A tryptophan, the bulkiest of the amino acids, sits on a helix in the site studied here. It belongs to ClpS, the ATP-dependent Clp protease adaptor protein from Leptospiraceae, and the binder being designed against it is a nanobody.

Target sequence: MTGAGVSQPSILEETEVRPRRNDGPWKVVLWDDDFHTYEYVIEMLMDVCQMPWEKAFQHAVEVDTKKKTIVFSGELEHAEFVHERILNYGPDPRMSSSKGSMTATLEQ

Starting nanobody: EVQLLESGGGEVQPGGSLRLSCAASGFTFSINMMSWYRQAPGKQREWVSVITSGGRTYYAESVKGRFTISRDNAKNTLYLQMSSLRAEDTAVYYCTSLDPSYSISSDTEYYWGQGTLVTVKP

Backbone model:
């Protein structure tokens, strides 16, 4: 898999094989905001990530206190699925200021 | 001042039943998420069950089918009906409360009771 072209983008890849873009682990990072409640985050994570209530609660506390939390780590296809589900989950009906989903990023 | 007062603990034989109560005051009970935790001697506190403000319930795998969480918003009281009790259910049981309507970007007020002891004796 050594690429070609060190002076061009593709050649940079030839030594000490670098991970390809789709090599794991890929992380889905959930970011805090002012427009979603604890109840929303817990319910969303239980539904999207299939996690038990206590784990979802721990993530809600972490995003509150540390600005962000990693809610999934794994293979690219599954991380993309989780990421898309979060971005499409919709607004928090408990808050009139909530106009859409929370912010999530897909990171390596 | 927020207060959570558990009651209903005691000694029971294996296979027996107990009903725990948690009387709540100092906050709007009906909008809060209410939970039970327990701590066995020498062990870390573990989650048992939760009931949301909308009435949905979730249980730790170890208690599913044996424990039922419920709430009475008119009485500001949380319940845990425990049946088919086992020795491993021996613990101090704690009632907890969280107002889930706070944004996740805020400091969260998470309140705990002082606990009630359940002892399952062989």
């Amino acid at each position: 898999m050594t690429g070609a072209g060190v002076s061009q983008p593709s050649i940079l890849e030839e030594t000490e094989v670098r991970p390809r873009r789709n090599d794991g682990p890929w992380k889905v990072v959930l970011w805090d905001d002012d427009f979603h409640t604890y109840e929303y985050v817990i319910e969303m994570l239980m539904d999207v990530c299939q996690m038990p209530w206590e784990k979802a609660f721990q993530h809600a506390v972490e995003v509150d206190t540390k600005k962000k939390t990693i809610v999934f780590s794994g293979e690219l296809e599954h991380a993309e699925f989780v990421h898309e589900r979060i971005l499409n989950y919709g607004p928090d009906p408990r808050m009139s200021s909530s106009k859409g989903s929370m912010t999530a990023t897909l990171e390596q | 001042e927020v207060q959570l007062l558990e009651s209903g603990g005691g000694e029971v034989q294996p296979g027996g039943s107990l009903r725990l109560s948690c009387a709540a005051s100092g906050f709007t009970f009906s909008i809060n998420m209410m939970s039970w935790y327990r701590q066995a001697p020498g062990k870390q506190r573990e989650w048992v069950s939760v009931i949301t403000s909308g009435g949905r319930t979730y249980y730790a795998e170890s208690v599913k089918g044996r424990f039922t969480i419920s709430r009475d918003n008119a009485k500001n009281t949380l319940y845990l009906q425990m049946s088919s009790l086992r020795a491993e259910d021996t613990a101090v049981y704690y009632c907890t409360s969280l107002d889930p309507s706070y944004s996740i970007s805020s400091d969260t007020e998470y309140y705990w009771g002082q606990g009630t002891l359940v002892t399952v004796k062989p």

All structures and outcomes described here are computed predictions, and none is a laboratory measurement. Residues are numbered sequentially along each chain, without an antibody numbering scheme. Besides that tryptophan, Trp53, the target's site includes the helical residues Tyr38, Phe57 and Asp64 and an acidic loop carrying Asp32, Asp33 and Asp34. Each trial makes replacements in the best nanobody so far, the incumbent, and is compared with it.

Trial 1 changes Pro100 to Leu, Tyr102 to Leu and Ile104 to Val in CDR3, the third binding loop. The starting design has no reliably modelled position on the target, so the old contacts are unknown. The variant scores far above it and becomes the incumbent. Its backbone hydrogen-bonds to the target's backbone: Leu100 to Tyr38 and Glu39, Leu102 to Tyr38, and Val104 to His36 and Asp64. Leu100 also rests against target Tyr38, Ile42 and Phe57, and Val104 against Tyr38, Val41 and Val63. Backbone pairing flanked by nonpolar contact plausibly anchors the loop, though no single replacement can take the credit.

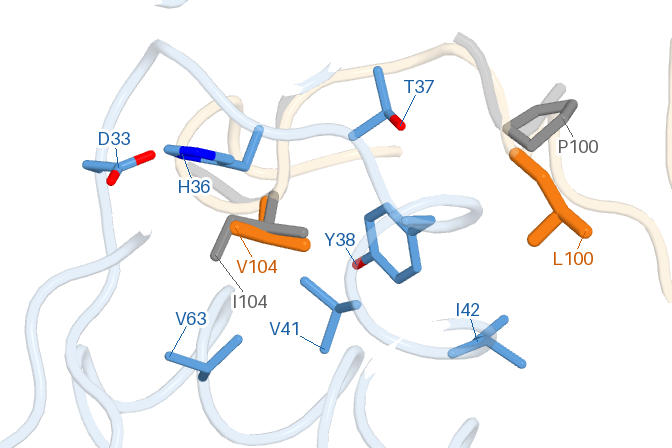
Ile104 to Val and Pro100 to Leu, with old side chains in gray, new ones in orange and target residues, including Tyr38, Val41 and Ile42, in blue. The close-ups each come from a single predicted structure, whose polar contacts are dashed; the text goes by what most predictions agree on, which may be fewer bonds.

Trial 2 changes Leu102 to Gly and Val104 to Ile. The leucine pairs with the backbone of target Tyr38, and the valine lies among Tyr38, Val41 and Val63. Together the replacements are predicted to destabilize the complex greatly. Gly102 only grazes target Thr37 and Tyr38, Ile104 reaches Ala60 but loses the bond to Asp64, and binder Leu100 loses its backbone bonds. Glycine's flexibility may loosen the loop.

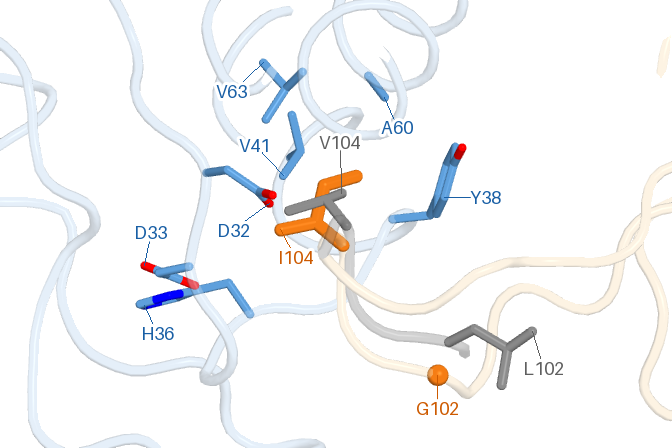
Val104 to Ile and Leu102 to Gly, with target His36, Tyr38, Val41 and Ala60.

Trial 3 changes Tyr58 to Trp in CDR2, where the tyrosine leans on target Trp53. The variant scores far below the incumbent. The new ring meets target Glu43 and Met46 instead, binder Met33 trades Phe57 for Glu39 and Ile42, and Leu100 loses its backbone bonds. Accommodating the larger ring seems to pull CDR3 out of register.

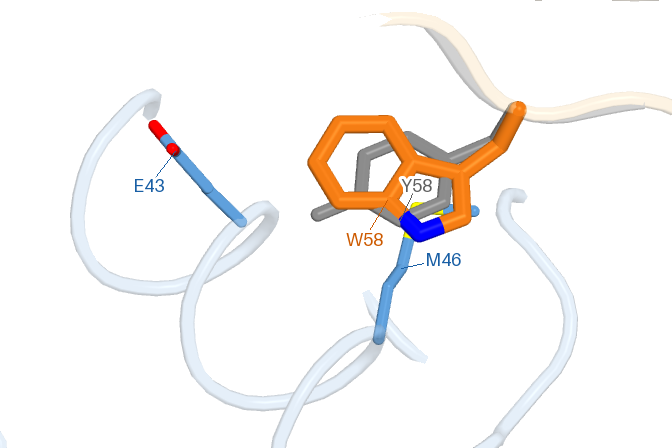
Tyr58 to Trp near target Glu43 and Met46, with the old binder overlaid on the new pose.

Trial 4 changes Leu100 to Met, exchanging a side chain that touches target Tyr38, Ile42 and Phe57. Predicted affinity is essentially unchanged, and leucine stays. Methionine keeps the backbone bonds and lies against target Tyr38 and Glu39, giving up Ile42 and Phe57. The backbone pairing may therefore matter more here than the exact side-chain contacts.

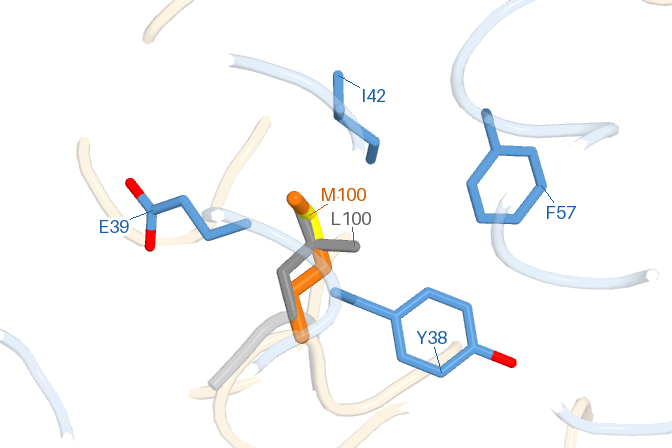
Leu100 to Met, with target Tyr38, Glu39, Ile42 and Phe57.

Trial 5 changes Tyr110 to Phe, a CDR3 position in contact with target Phe57. This is expected to reduce affinity sharply, and the nanobody can no longer be placed with confidence. Only a hydroxyl has gone, and it had no identified bond to the target, so the contacts do not explain the result.

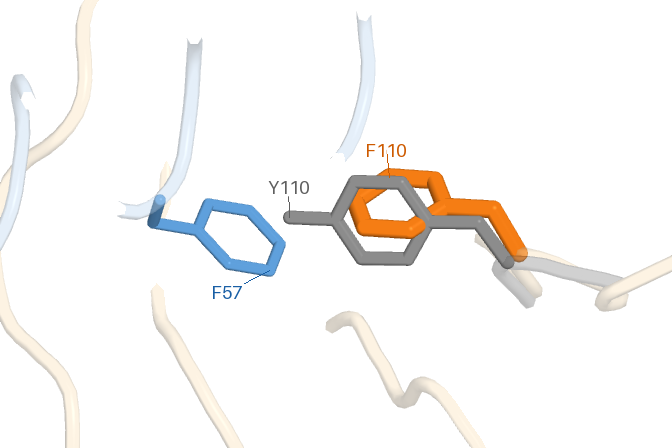
Tyr110 to Phe beside target Phe57, with the variant overlaid on the incumbent's pose.

Trial 6 combines Val50 to Met, Ser105 to His and Ser106 to Ile. Val50 in CDR2 touches target Trp53, while in CDR3 Ser105 hydrogen-bonds to Asp33 and Asp34 and the Ser106 backbone bonds to Asp64. The combination scores far below the incumbent and yields no dependable structure of the complex. Every new side chain is larger, so crowding is plausible, but its source cannot be singled out.

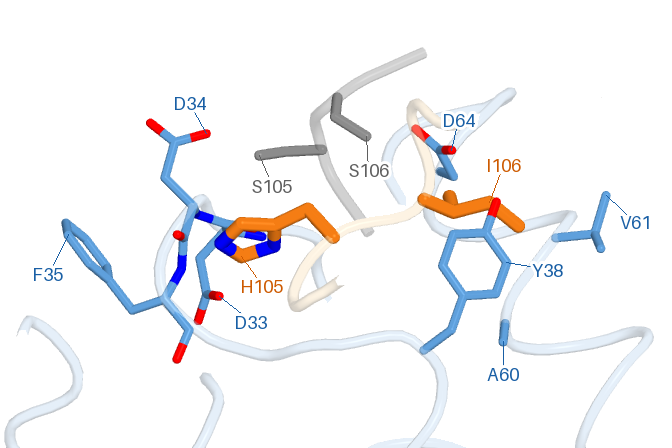
Ser105 to His and Ser106 to Ile, overlaid on the incumbent's pose near target Asp33, Asp34 and Asp64.

Trial 7 changes Ser103 to Asn, where CDR3 meets target Asp34. The replacement is predicted to destabilize the complex severely. Asparagine keeps that contact and adds target Met95, but binder Leu100 leaves Ile42 and Phe57, and Ser105 loses its bond to the Asp34 backbone. The larger residue may distort the loop, although the same losses at position 100 were tolerated in trial 4.

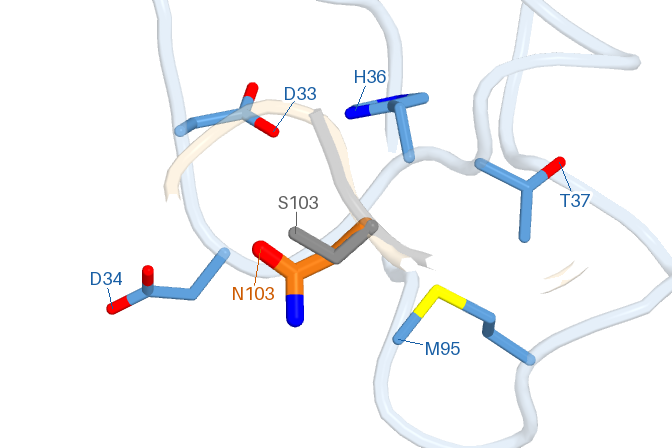
Ser103 to Asn, with target Asp34, His36 and Met95.

Trial 8 changes Thr108 to Tyr. This CDR3 threonine touches target Tyr38 and hydrogen-bonds to Asp64 through backbone and side chain. The variant scores far below the incumbent. Tyrosine settles against target Phe57 and Val61, and the nanobody shifts, separating its Tyr58 from Trp53 and its Leu98 from Tyr38. A hydroxyl at the end of a long ring probably cannot stand in for one held close to the backbone.

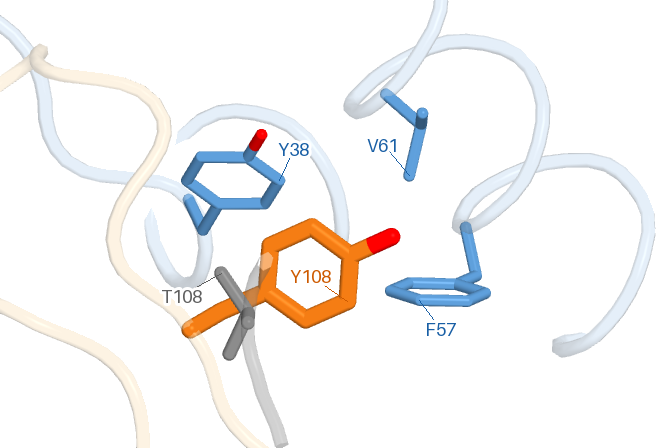
Thr108 to Tyr near target Tyr38, Phe57 and Val61, with the old binder overlaid on the new pose.

Trial 9 pairs Val104 to Arg with Asp107 to Tyr. Val104 occupies the nonpolar patch around target Val41, while Asp107 bonds through its backbone to target Asp64, bringing like charges together. A large reduction in affinity is expected. Arg104 forms a salt bridge with target Asp32 and bonds to the Asp33 backbone, Tyr107 finds no lasting partner, and the nanobody moves. The salt bridge apparently cannot repay the lost packing and hydrogen bonds.

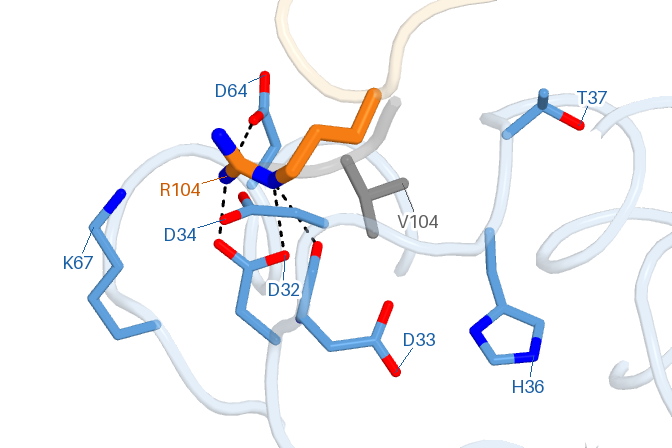
Val104 to Arg, with target Asp32, Asp33, His36 and Asp64.

Trial 10 changes Thr52 to Leu, at a CDR2 position with no consistent target contact. The replacement is predicted to stabilize the complex and is carried forward. Leu52 now lies against target Trp53, whose broad ring probably suits a longer, nonpolar side chain. Binder Ser105 loses its bond to the target's Asp34 backbone, suggesting that this bond is dispensable.

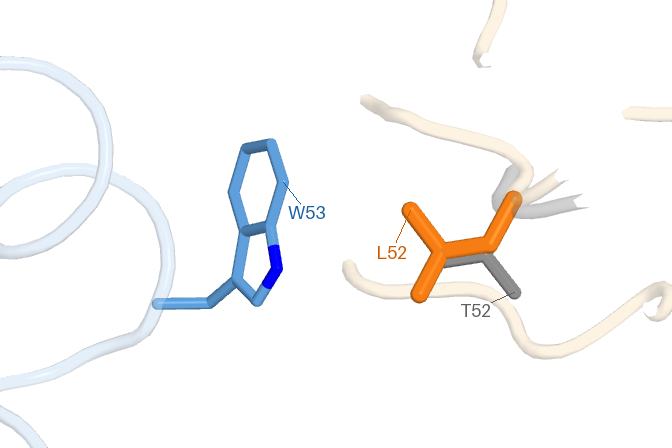
Thr52 to Leu beside target Trp53.

Trial 11 changes Val104 to Ile alone, adding a carbon amid target Tyr38, Val41 and Val63. The variant scores about level with the incumbent, which keeps its valine. Isoleucine retains the backbone bond to target His36 and adds contact with Asp32 and Met102, while binder Ser103 and Ser105 lose packing against the acidic loop. These effects may cancel. The tolerance also points to glycine as the likelier cause of the decline in trial 2.

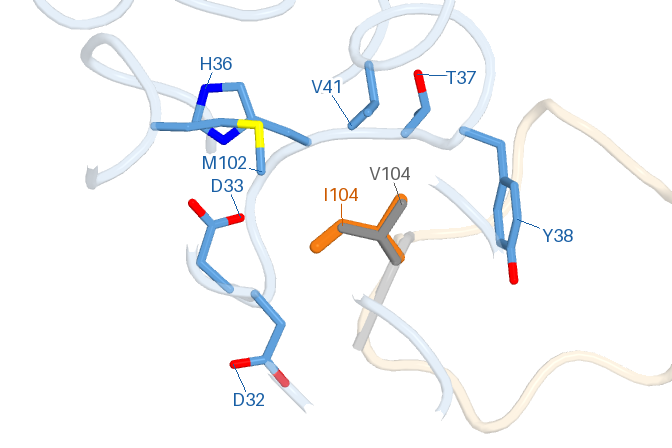
Val104 to Ile, with target Asp32, Tyr38, Val41 and Met102.

Trial 12 changes Met33 to Ile in CDR1, where methionine spans target Trp53 and Phe57. This is expected to reduce affinity greatly, and no convincing bound arrangement emerges. Both residues are hydrophobic, so shape is the likely issue: a flexible, unbranched chain may reach across these rings where a shorter, branched one cannot.

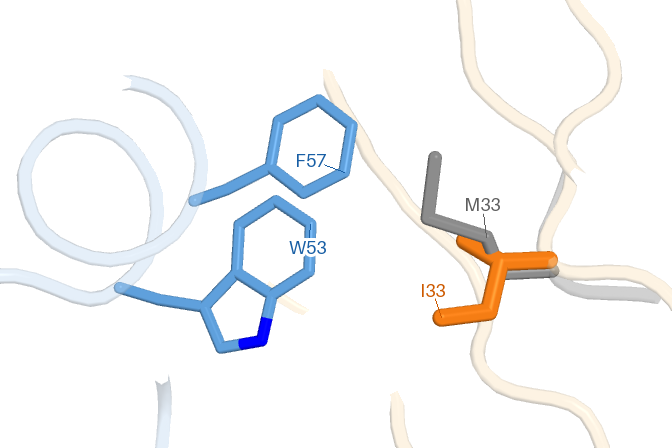
Met33 to Ile, overlaid on the incumbent's pose beside target Trp53 and Phe57.

Trial 13 changes Leu52 to Thr, Leu100 to Pro and Ser105 to Gly. On the target, these residues respectively touch Trp53, the surface around Tyr38, and the acidic loop. The variant scores far below the incumbent. Thr52 still touches Trp53, Pro100 keeps the backbone bonds but loses the packing, and Gly105 makes only a backbone bond to target Asp33. Thinner side-chain contact is a likely cause, though each replacement's share is unknown.

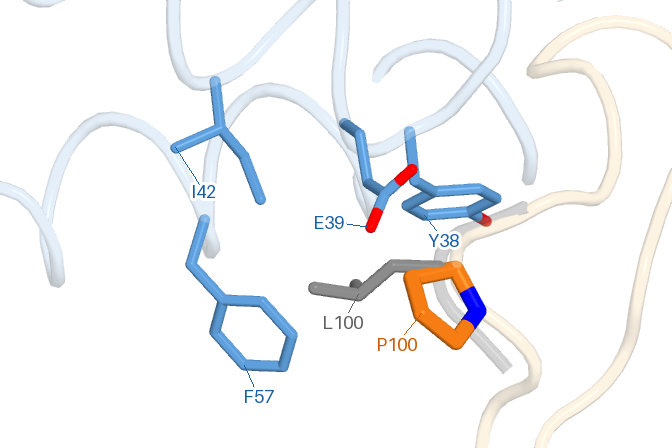
Leu100 to Pro, with target Tyr38, Glu39, Ile42 and Phe57.

Trial 14 changes Leu98 to Ala and Val104 to Tyr. Both CDR3 residues touch target Tyr38, and Leu98 also meets Phe57. The pair is predicted to destabilize the complex greatly, leaving its geometry uncertain. Alanine may open a gap while tyrosine crowds the valine's space, but there are no trustworthy contacts to test either idea.

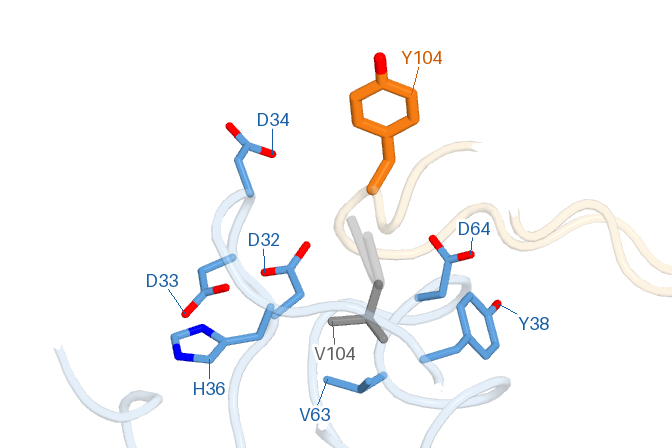
Val104 to Tyr, overlaid on the incumbent's pose near target His36, Tyr38 and Val63.

Trial 15 changes Ser101 to Met and Ser105 to Arg. Ser101 in CDR3 merely brushes target Thr37, whereas Ser105 nestles against the acidic loop. The variant scores far below the incumbent. Neither new residue holds a target contact, and the nanobody moves, bringing its Leu52 and Ser53 to target Glu39 and taking Met33 off Trp53 and Phe57. Despite its complementary charge, arginine may be too long for the serine's place.

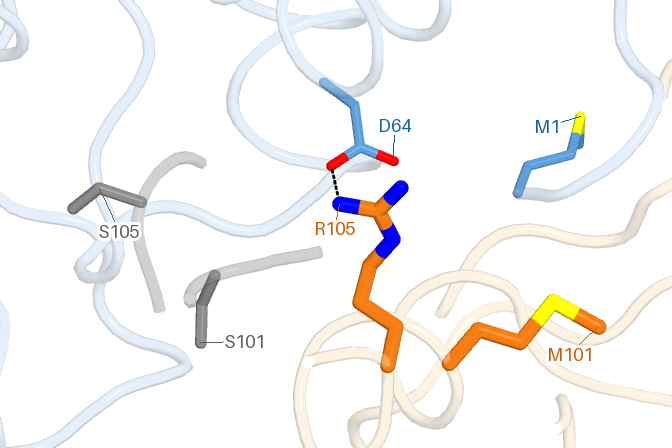
Ser105 to Arg and Ser101 to Met, with target Met1 and Asp64 and the old binder overlaid on the new pose.

Trial 16 changes Ser53 to Ala and Asp107 to Asn. Ser53 in CDR2 has no regular partner, and Asp107 sits close to target Asp64, bonding to it through the backbone. The pair is expected to enhance affinity, and both replacements enter the incumbent. Asn107 preserves the bond without the negative charge, while Ala53 remains without a steady contact. Relief of repulsion is the likeliest explanation, although neither replacement is tested alone.

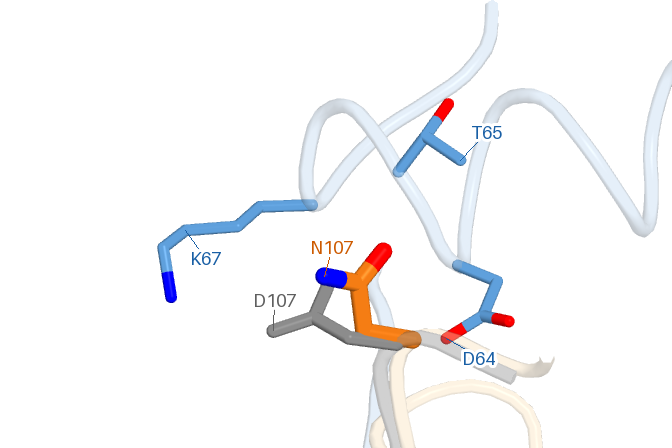
Asp107 to Asn, with target Asp64, Thr65 and Lys67.

Trial 17 changes Val104 to Tyr and Thr108 to Ile. Both old residues touch target Tyr38, and the threonine also bonds to Asp64. The variant scores far below the incumbent. Tyr104 packs extensively and hydrogen-bonds to the backbone of target Trp31 and Asp33, but Ile108 keeps only the Tyr38 contact, and binder Ser103 and Ser105 lose some packing against the acidic loop. The ring's new contacts apparently fail to offset a disturbed loop and the loss of threonine's bonds.

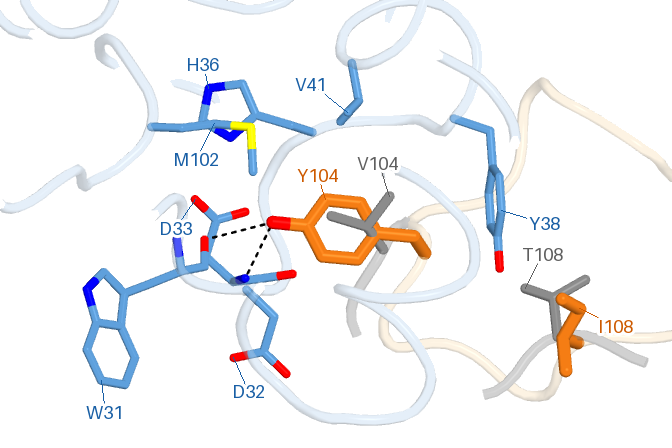
Val104 to Tyr and Thr108 to Ile, with target Trp31, Asp33, His36 and Tyr38.

Trial 18 changes Ser101 to Asp, where the serine lightly touches target Thr37 and Glu39. This is predicted to destabilize the complex severely, and the nanobody has no well-defined placement. A carboxylate beside Glu39, on an already acidic surface, is probably repelled.

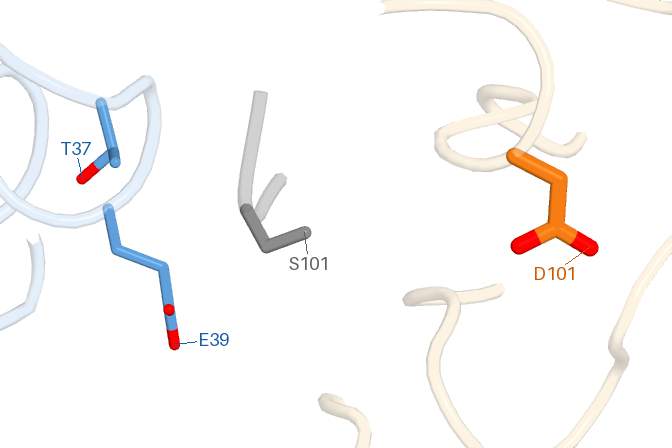
Ser101 to Asp, overlaid on the incumbent's pose near target Thr37 and Glu39.

The best design overall is the incumbent from trial 16, which scores far above the start and has a confidently predicted interface. It carries Thr52 to Leu, Ser53 to Ala, Pro100 to Leu, Tyr102 to Leu, Ile104 to Val and Asp107 to Asn.

Final nanobody: EVQLLESGGGEVQPGGSLRLSCAASGFTFSINMMSWYRQAPGKQREWVSVILAGGRTYYAESVKGRFTISRDNAKNTLYLQMSSLRAEDTAVYYCTSLDLSLSVSSNTEYYWGQGTLVTVKP

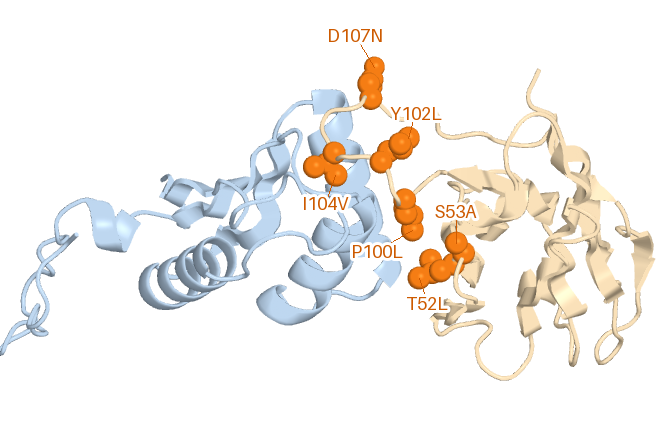
The whole final complex, with the target in pale blue, the binder in pale orange and side chains that differ from the start as orange spheres.

Against this target, the predictions favor a CDR3 whose backbone at positions 100, 102 and 104 pairs with target His36, Tyr38 and Glu39. Medium-sized nonpolar side chains suit this stretch: leucine or methionine at 100, valine or isoleucine at 104, and the leucines retained at 98 and 102. Small, uncharged polar residues are favored where the loop meets acid, with serines at 101, 103 and 105, and Ser106, Asn107 and Thr108 around target Asp64. Target Trp53 and Phe57 are best covered by nonpolar and aromatic residues, namely binder Met33, framework Trp47, Val50, Leu52, Tyr58 and Tyr110.

The predictions disfavor negative charge near target Glu39 and probably Asp64, larger residues at binder positions 103 and 108, and even the conservative replacements tried at 33, 58 and 110. Glycine at 102 or 105, arginine at 104 or 105 and tyrosine at 104 also look unpromising, though each was tried only alongside other replacements.